User: The target is the flagellar protein FliT from Larsenimonas, possibly just one domain of it: MNANVTPRACYQALHKTTEALLSAAREGRFEELTERQQAYQRAFDRVAAIDTALGEADKQFEGKDELIRDVLAMNSELTRLIKEARTSLDKDTAGQQRTDKARLAYLSQSS

The starting antibody Fv, numbered sequentially along each chain: VH: EVQLLESGGGLVQPGGSLRLSCAASGFTPGIIVMSWVRQAPGKGLEWVSAIVEFSGLRYYADSVKGRFTISRDNSKNTLYLQMNSLRAEDTAVYYCAKEDLFNTYWGQGTLVTVSS VL: DIQMTQSPSSLSASVGDRVTITCRASQSISKELNWYQQKPGKAPKLLIYAASSLESGVPSRFSGSGSGTDFTLTISSLQPEDFATYYCQQYRYPPYLTFGQGTKVEIK

Here is the predicted structure of the unmutated complex.
């Protein structure tokens, strides 16, 4: 078993990738969103895999609930920012703006 | 596409018990929150309980605390609400709701009637 | 636990009227507020997210405003299909699905 593959490490990676996605959205760096969403998805897949593989006691660690609440709060703000950005970009026809609109639409439909 | 289907409602006497189920289908990436929301006849929407996926965080409205238990079976992708010590005021349509990164999804509801 | 308070609880209006519904949160929720429309026998339908942004397919006569604790839903010219019950809902703090009491808009 890889010593670096723990529930804490998987959840911390999810938190970090969520922060990175939110940071890009806050700063309007839409060219980064696809890559950062992919990193988020990989981190989530690891969380789901380790959660399935472990018994209930082995999934727990100090600070897990707070970490998940942080992720949920970041998701809420990220959703708002992405939806607002899509609305703003609908008004613009510049080439770079159309590319950013496509990236935001992709993210909104990734469910 | 995400779809939610509630079941387990019915007629029960005061003091009785029921277990509601919400079967979820479709892909939902990321950490999710699943909830029960009820609506008494002619009344507004009242949040009842929520569970946060992967964490064991569970929340209950004061009106049901100690009597209702929310749980989830990840292997069946199913949300449950165990309702004990039922009262007439618990009579309502019970909706299952699922929140992901971008969307909130609602089921169609299941009716619980608590009557003598 | 956050409380959401709507006003009024009901109102009667005619087609063409301007309708205003308010919602107050017991603590700041920034702009993390939704407005839902519900017709009898149906699940709630999202109208406004993030306090002021229209959901896809929602008519432009619906608008939302506010931030912090005080929020408003406005229907600029009421149509026959708008007679329904309207709910505000916050999603900043657990349990994330906290609703106001609802406002029933009835035909006069």
């Amino acid at each position: 078993m890889n010593a670096n593959v723990t529930p804490r490490a998987c959840y911390q990676a999810l938190h970090k990738t969520t922060e990175a996605l939110l940071s890009a959205a806050r700063e309007g760096r839409f060219e980064e969103l696809t890559e950062r969403q992919q990193a988020y998805q990989r981190a989530f897949d690891r969380v789901a895999a380790i959660d399935t593989a472990l018994g209930e006691a082995d999934k727990q660690f100090e600070g897990k609930d707070e970490l998940i609440r942080d992720v949920l709060a970041m998701n809420s703000e990220l959703t708002r920012l992405i939806k607002e950005a899509r609305t703003s970009l609908d008004k613009d026809t510049a080439g770079q703006q159309r590319t950013d609109k496509a990236r935001l639409a992709y993210l909104s439909q990734s469910s | 596409e995400v779809q939610l289907l509630e079941s387990g409602g019915g007629l029960v006497q005061p003091g009785g018990s029921l277990r509601l189920s919400c079967a979820a289908s479709g892909f939902t990436p990321g950490i999710i929150v699943m909830s029960w929301v009820r609506q008494a006849p002619g009344k507004g929407l009242e949040w009842v309980s929520a569970i946060v996926e992967f964490s064991g965080l569970r929340y209950y409205a004061d009106s049901v605390k100690g009597r209702f238990t929310i749980s989830r079976d990840n292997s069946k992708n199913t949300l449950y609400l165990q309702m004990n010590s039922l009262r007439a005021e618990d009579t309502a349509v019970y909706y299952c709701a699922k929140e992901d990164l971008f969307n909130t999804y609602w089921g169609q509801g299941t009716l619980v009637t608590v009557s003598s | 636990d956050i409380q959401m308070t709507q006003s009024p609880s009901s109102l009667s209006a005619s087609v063409g009227d301007r309708v205003t519904i308010t919602c107050r949160a017991s603590q700041s929720i920034s702009k993390e507020l939704n407005w839902y429309q519900q017709k009898p026998g149906k699940a709630p339908k999202l109208l406004i997210y993030a306090a002021s942004s229209l959901e896809s397919g929602v008519p432009s006569r619906f608008s939302g405003s506010g931030s912090g604790t005080d929020f408003t839903l406005t229907i600029s010219s009421l149509q026959p299909e708008d007679f329904a019950t309207y709910y505000c809902q916050q999603y900043r703090y657990p349990p994330y699905l906290t609703f106001g009491q609802g406002t029933k808009v009835e035909i006069k």

Model: Every structure and binding effect discussed here is computed, not measured.

User: The first round is VH F54R/VL Y96A, in CDR-H2 and CDR-L3. The starting design has no reliable placement on FliT, so neither old residue has known contacts. Is this predicted to help, hurt or be neutral?

Model: It hurts predicted binding. The variant, with two fewer aromatic rings, cannot be placed reliably either, so contacts offer no explanation.

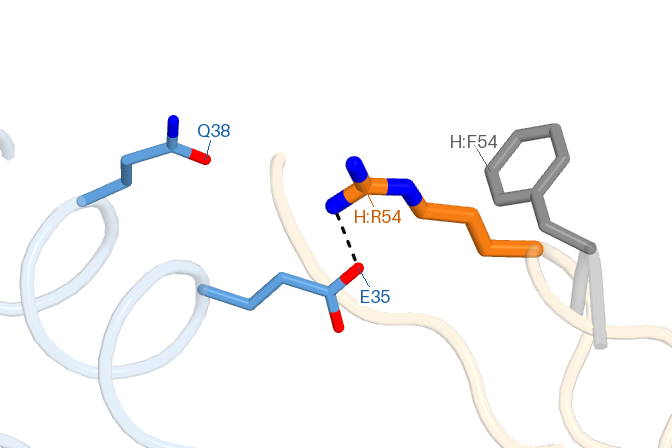
VH F54R near target E35 and Q38, with the designs superimposed; close-ups show old side chains in gray, new ones in orange and target residues in blue. Only one of the repeated predictions is pictured each time, with dashes for its possible hydrogen bonds; the discussion ignores those that don't recur across predictions.

User: Would VL E32R/Y96G, in CDR-L1 and CDR-L3, be worth keeping? Neither old residue has an established partner.

Model: No, predicted binding declines. One change reverses a charge and the other removes a side chain, but the pose stays too uncertain to blame either.

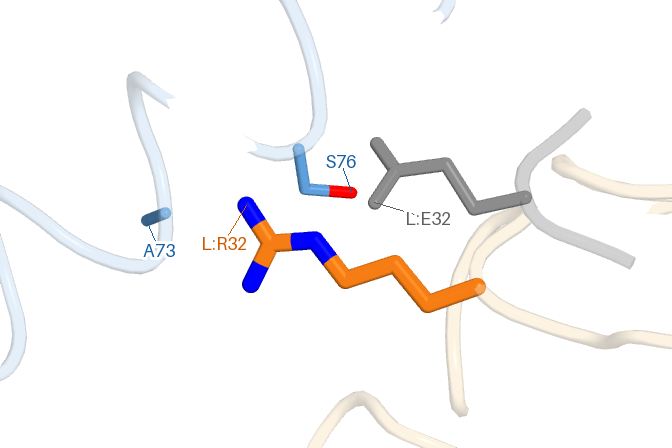
VL E32R with target A73 and S76.

User: Does VH I31V/F54V, in CDR-H1 and CDR-H2, reduce binding? The old contacts are again unknown.

Model: Yes, it reduces predicted binding. The pose remains unresolved, so a loss of hydrophobic surface with the smaller valines is only a guess.

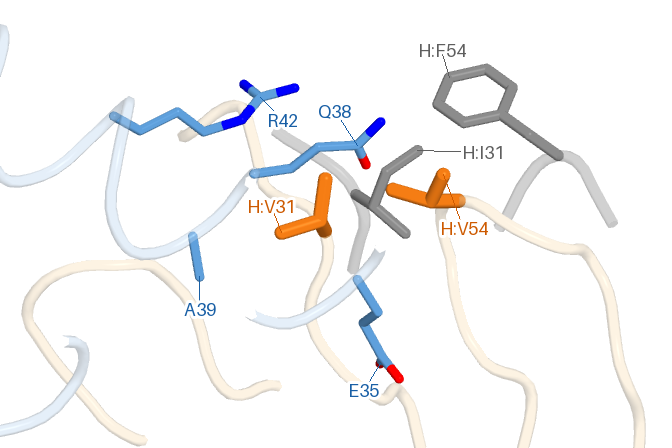
VH I31V/F54V near target E35, Q38, A39 and R42, with the designs superimposed.

User: Tag VH F102I/VL Y96L as better, worse or a tie. These CDR-H3 and CDR-L3 rings have no assigned contacts.

Model: A predicted tie. Trading both rings for branched aliphatic side chains yields no dependable pose, and the starting sequence remains the working design.

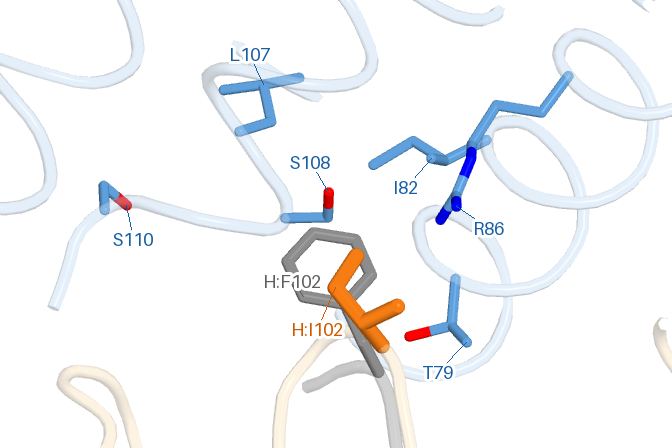
VH F102I with target T79, I82, R86, L107, S108 and S110.

User: How does VH N103D/VL P95I rate? These positions are also in CDR-H3 and CDR-L3, with no known partners.

Model: It helps predicted binding and becomes the working design. A credible pose emerges, with VH D103 forming a salt bridge to target K83 and VL I95 resting against target R69 and L72. Aspartate offers lysine a charge that asparagine lacks, while isoleucine suits leucine and the aliphatic stem of arginine. Either or both may anchor the complex.

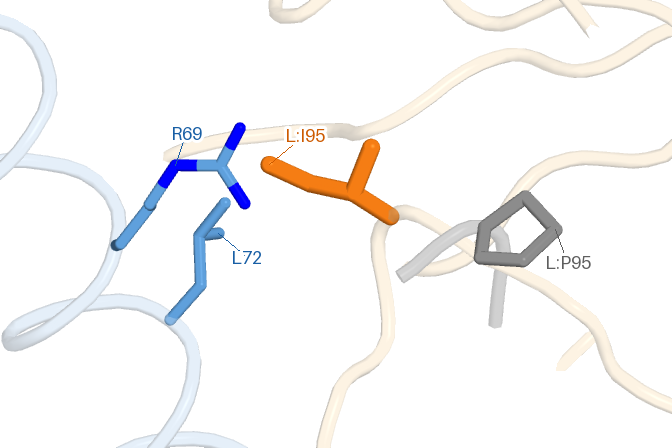
VL P95I with target R69 and L72.

User: Would VH F27Y/VL R92T be worth adopting? F27, in CDR-H1, makes no consistent contact, and R92, in CDR-L3, grazes target A73, S76 and E77.

Model: No, predicted binding falls, and the pose becomes uncertain. R92 may have offered some attraction to target E77, but such faint contacts explain little.

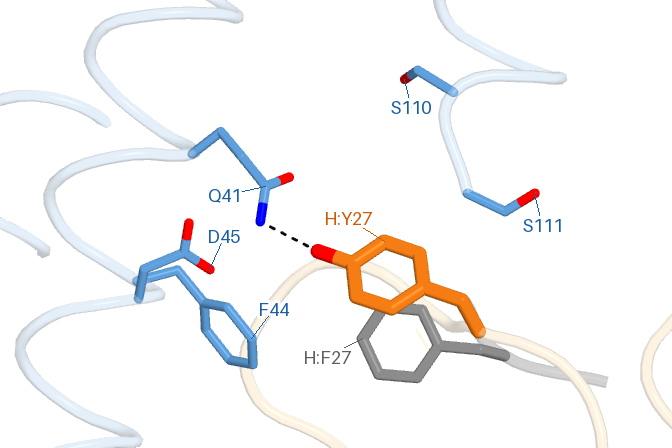
VH F27Y with target Q41, F44, D45, S110 and S111.

User: VH Y59, in CDR-H2, hydrogen-bonds to target D65 and leans on R69. VL K31, in CDR-L1, lies against target R80. Does VH Y59R/VL K31Q reduce binding?

Model: Yes, predicted binding drops sharply, and no trustworthy pose remains. Tyrosine may fit because it offers both a hydroxyl for the aspartate and a flat face for the arginine, though the VL change could also be responsible.

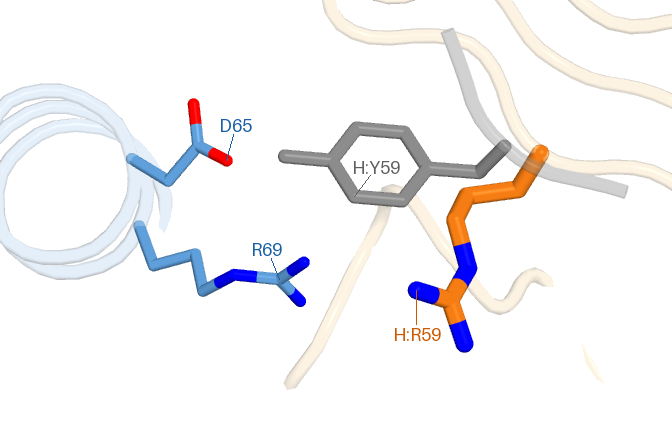
VH Y59R with target D65 and R69.

User: Better, worse or a tie for VH G56P/F102I? G56, in CDR-H2, brushes target D51 and E56, while F102 sits against target I82, L107 and S108.

Model: Far worse in the prediction, with no clear placement. Proline cannot adopt many of the backbone shapes open to glycine, so it may distort CDR-H2. The effect of F102I cannot be separated out.

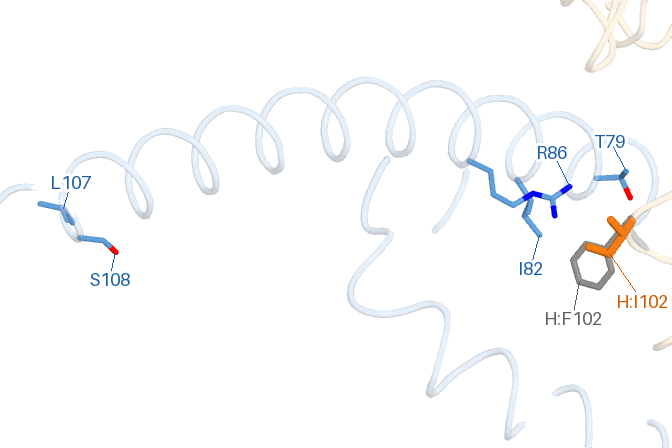
VH F102I with target T79, I82, R86, L107 and S108.

User: Rate VH G30V/Y59W. G30, in CDR-H1, skims target Y40 and F44, and Y59 still meets target D65 and R69.

Model: It hurts predicted binding badly, leaving the pose unresolved. Tryptophan is aromatic but lacks the hydroxyl, and valine may crowd a spot that accommodates glycine. Both are plausible causes.

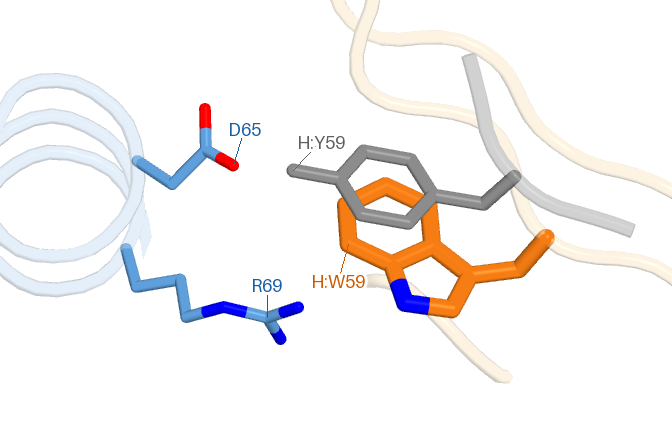
VH Y59W with target D65 and R69.

User: VL Y49, in the framework, touches target K83 and hydrogen-bonds to T87. VL P94, in CDR-L3, touches target L72. Is VL Y49W/P94Y worth keeping?

Model: No, predicted binding weakens. W49 contacts target K83 and E84 but loses the bond to T87. Y94 meets target L72 and S76 and hydrogen-bonds to T79, while VH Y59 leaves target R69. The larger rings may gain local contacts by shifting the fit elsewhere.

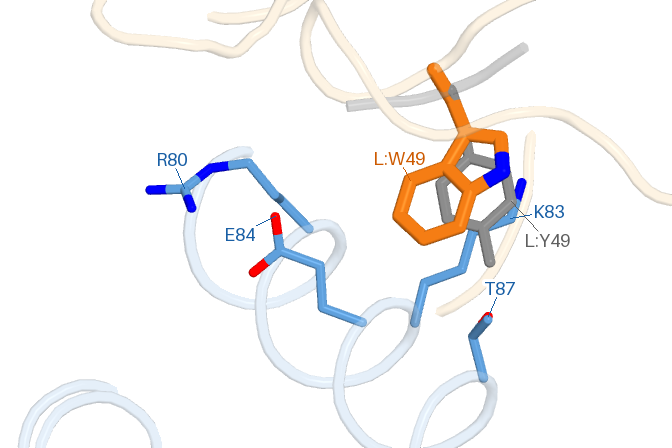
VL Y49W with target R80, K83, E84 and T87.

User: Does VH L57F/VL K31E reduce binding? L57, in CDR-H2, rests on target D65 and I68, and K31 on target R80.

Model: Yes, the predicted loss is large, and the pose is no longer dependable. Glutamate looks like a natural partner for arginine, yet the pair of changes fares poorly. Phenylalanine may fit badly beside target I68, or VL 31 may need lysine, as round 7 also allows.

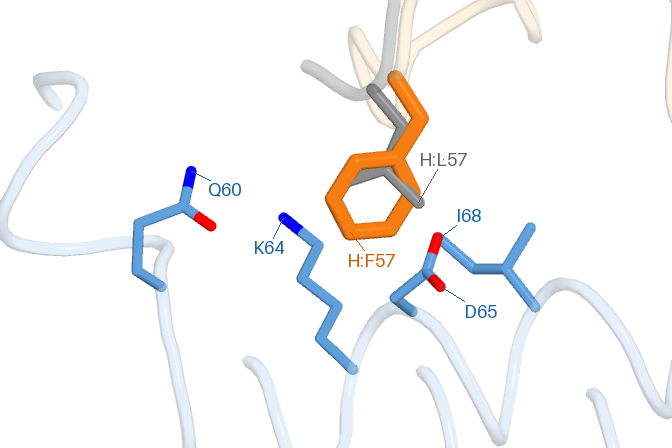
VH L57F with target Q60, K64, D65 and I68.

User: How would you tag VH F102I/VL Y96E? F102 contacts target I82, L107 and S108, and Y96 lies along target R69 and hydrogen-bonds to it.

Model: Better in the prediction, so this becomes the working design. VL E96 forms a salt bridge with target R69, and VH I102 now meets target S76 and K83. Backbone hydrogen bonds appear between VH S55 and target D51, and between VL P94 and target R69. Some packing disappears: VH L57 with target D65, VH Y59 with target R69, and VL E32 with target S76. The new charge pair is a likely contributor, since F102I with VL Y96L only tied, though that was on an earlier design.

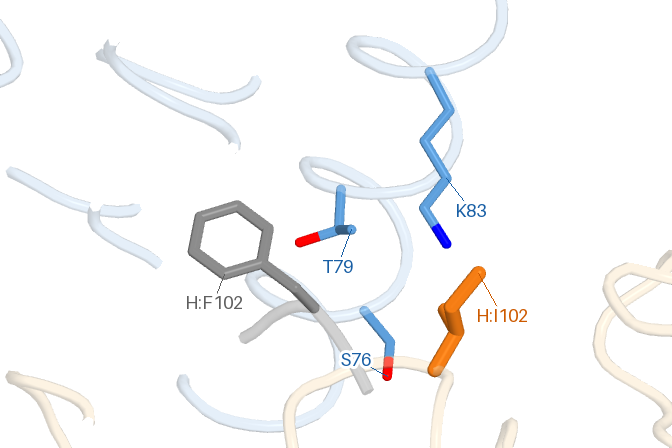
VH F102I near target S76, T79 and K83, with the designs superimposed.

User: VH F54 nestles against target F44 and A48, with a backbone hydrogen bond to Y11. VH L57 touches target K64 and I68. Does VH F54L/L57W help, hurt or do neither?

Model: It hurts predicted binding. L54 contacts target L14, F44 and V47 without the bond to Y11, and W57 spreads over target Q60, K64, D65 and I68. VH V52 and VL E32 gain contacts too, but VH S55 loses its backbone bonds to target D51 and K64, and VL P94 its bond to target R69. Broader packing apparently does not repay the lost hydrogen bonds.

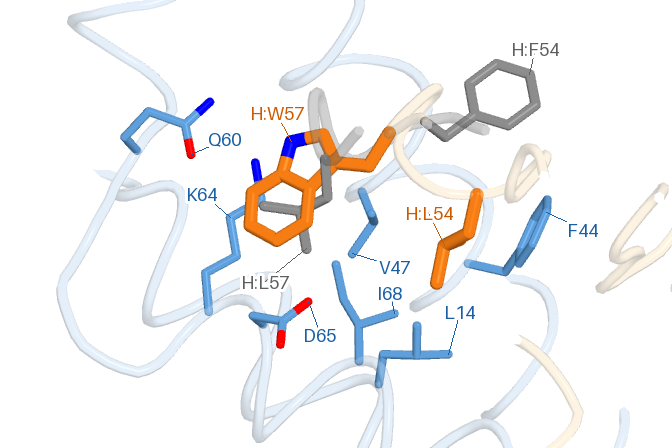
VH F54L/L57W with target L14, F44, V47, Q60, K64, D65 and I68.

User: Would VH F54E/Y59H be worth adopting? F54 has those same contacts, and Y59 touches and hydrogen-bonds to target D65.

Model: No, predicted binding declines steeply, and the placement becomes unreliable. Glutamate would bring a charge to the nonpolar surface of target F44 and A48, near the acidic D51. The shorter histidine may also fail to reach target D65.

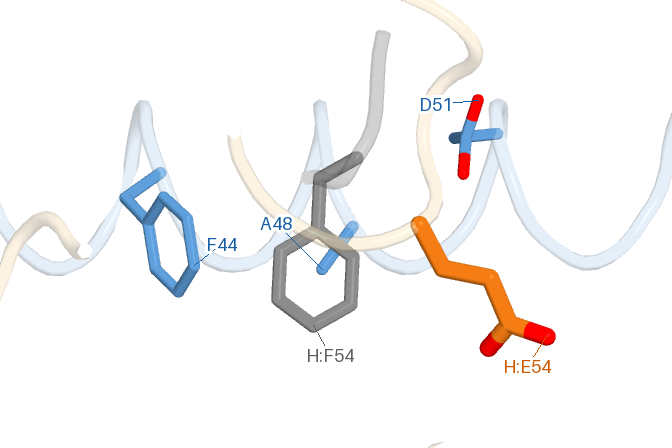
VH F54E near target F44, A48 and D51, with the designs superimposed.

User: Does VH I31V/F54L reduce binding? I31 contacts target L14, F44 and L72, and F54 still meets target Y11, F44 and A48.

Model: Yes, predicted binding is lower. V31 keeps target F44 and L72 but no longer reaches L14. L54 retains the old contacts and adds target D51, yet VH S55 loses its backbone bond to D51, as it does in round 13. Smaller side chains probably fill this hydrophobic patch less well.

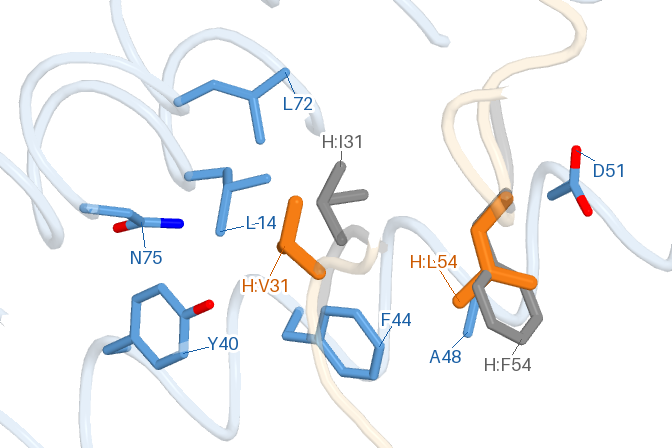
VH I31V/F54L with target L14, Y40, F44, A48, D51, L72 and N75.

User: Tag VH L101S/VL I95D. L101, in CDR-H3, lies against target N75 and T79, and I95 against target R69 and L72.

Model: Much worse in the prediction, with no convincing pose. Both changes replace nonpolar bulk with small polar groups. Aspartate could in principle pair with target R69, but it suits L72 poorly and may repel the neighboring VL E96.

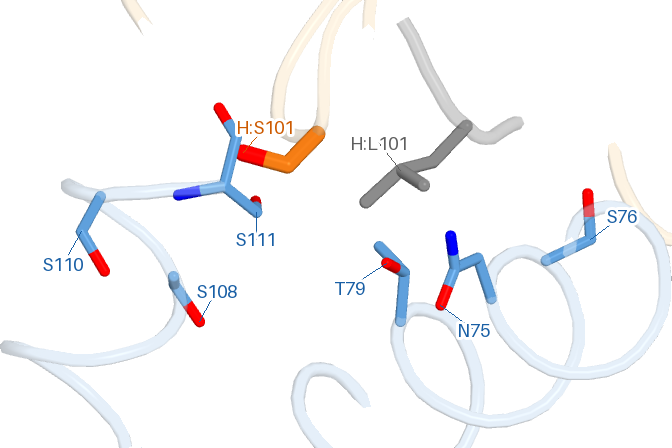
VH L101S near target N75, S76, T79, S108, S110 and S111, with the designs superimposed.

User: How does VH L57V/VL Y49K rate? L57 touches target K64 and I68, and Y49 touches target K83.

Model: It hurts predicted binding severely. V57 keeps the same partners, K49 meets target T79 and K83, and VL E55 gains a salt bridge to target K83. VH F54 loses its backbone bond to target Y11, which may signal a shifted CDR-H2, but the contacts hardly account for so large a drop.

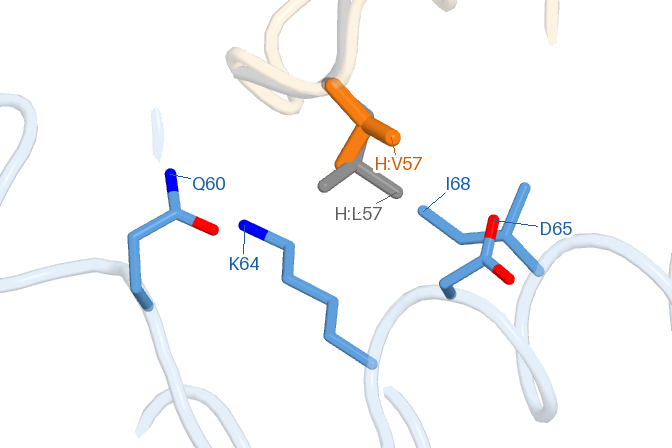
VH L57V with target Q60, K64, D65 and I68.

User: Would VL Y49R/Y91A be worth keeping? Y49 rests on target K83, and Y91, in CDR-L3, on target S76.

Model: Yes, predicted binding improves, and this becomes the working design. R49 lies against target R80, despite a like charge nearby at K83, and A91 makes no lasting contact. Elsewhere, VH F27 reaches target S111, VH L101 reaches target Y40, and VL S53 hydrogen-bonds to target E84. Removing the rings may let the Fv settle differently, but neither change can be credited alone.

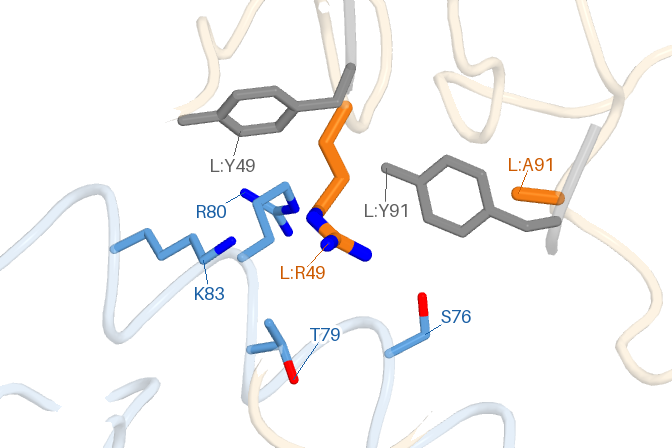
VL Y49R/Y91A with target S76, T79, R80 and K83.

User: Which design is best overall?

Model: That last one, carrying VH F102I/N103D and VL Y49R/Y91A/P95I/Y96E. Its predicted binding is far better than the start's, with moderate confidence in the modelled interface.

Its sequence is: VH: EVQLLESGGGLVQPGGSLRLSCAASGFTPGIIVMSWVRQAPGKGLEWVSAIVEFSGLRYYADSVKGRFTISRDNSKNTLYLQMNSLRAEDTAVYYCAKEDLIDTYWGQGTLVTVSS VL: DIQMTQSPSSLSASVGDRVTITCRASQSISKELNWYQQKPGKAPKLLIRAASSLESGVPSRFSGSGSGTDFTLTISSLQPEDFATYYCQQARYPIELTFGQGTKVEIK

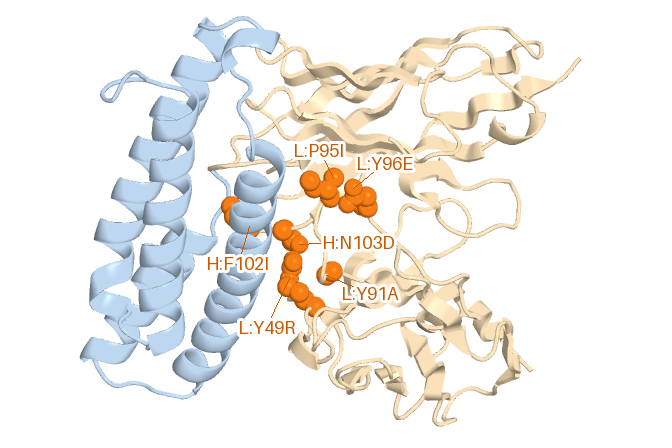
The whole final complex, with FliT in pale blue, the Fv in pale orange and side chains that differ from the start as orange spheres.

User: What does this target want from a binder?

Model: The predictions favor acidic partners for two basic residues on its helices: VL E96 for target R69, and VH D103 and VL E55 for target K83. VH R58 supplies the reverse pairing with target E56.

They also favor well-fitted hydrophobic side chains. VH I31 and F54 cover the patch around target L14, F44 and A48, VL P94 and I95 meet target L72, VH L57 meets target I68, and VH L101 meets target Y40 and N75. Hydrogen bonds complete the fit, from the VH Y59 side chain to target D65 and through the backbone around VH F54 and S55.

Because changes come in pairs, the cautions are tentative. The predictions disfavor shrinking VH I31 or F54, resizing VH L57, replacing VH Y59 or VL K31, and putting valine at VH 30 or proline at VH 56. They also argue against small polar or acidic residues at VH 54, VH 101 and VL 95, and against extra bulk that gains contacts at the cost of backbone hydrogen bonds.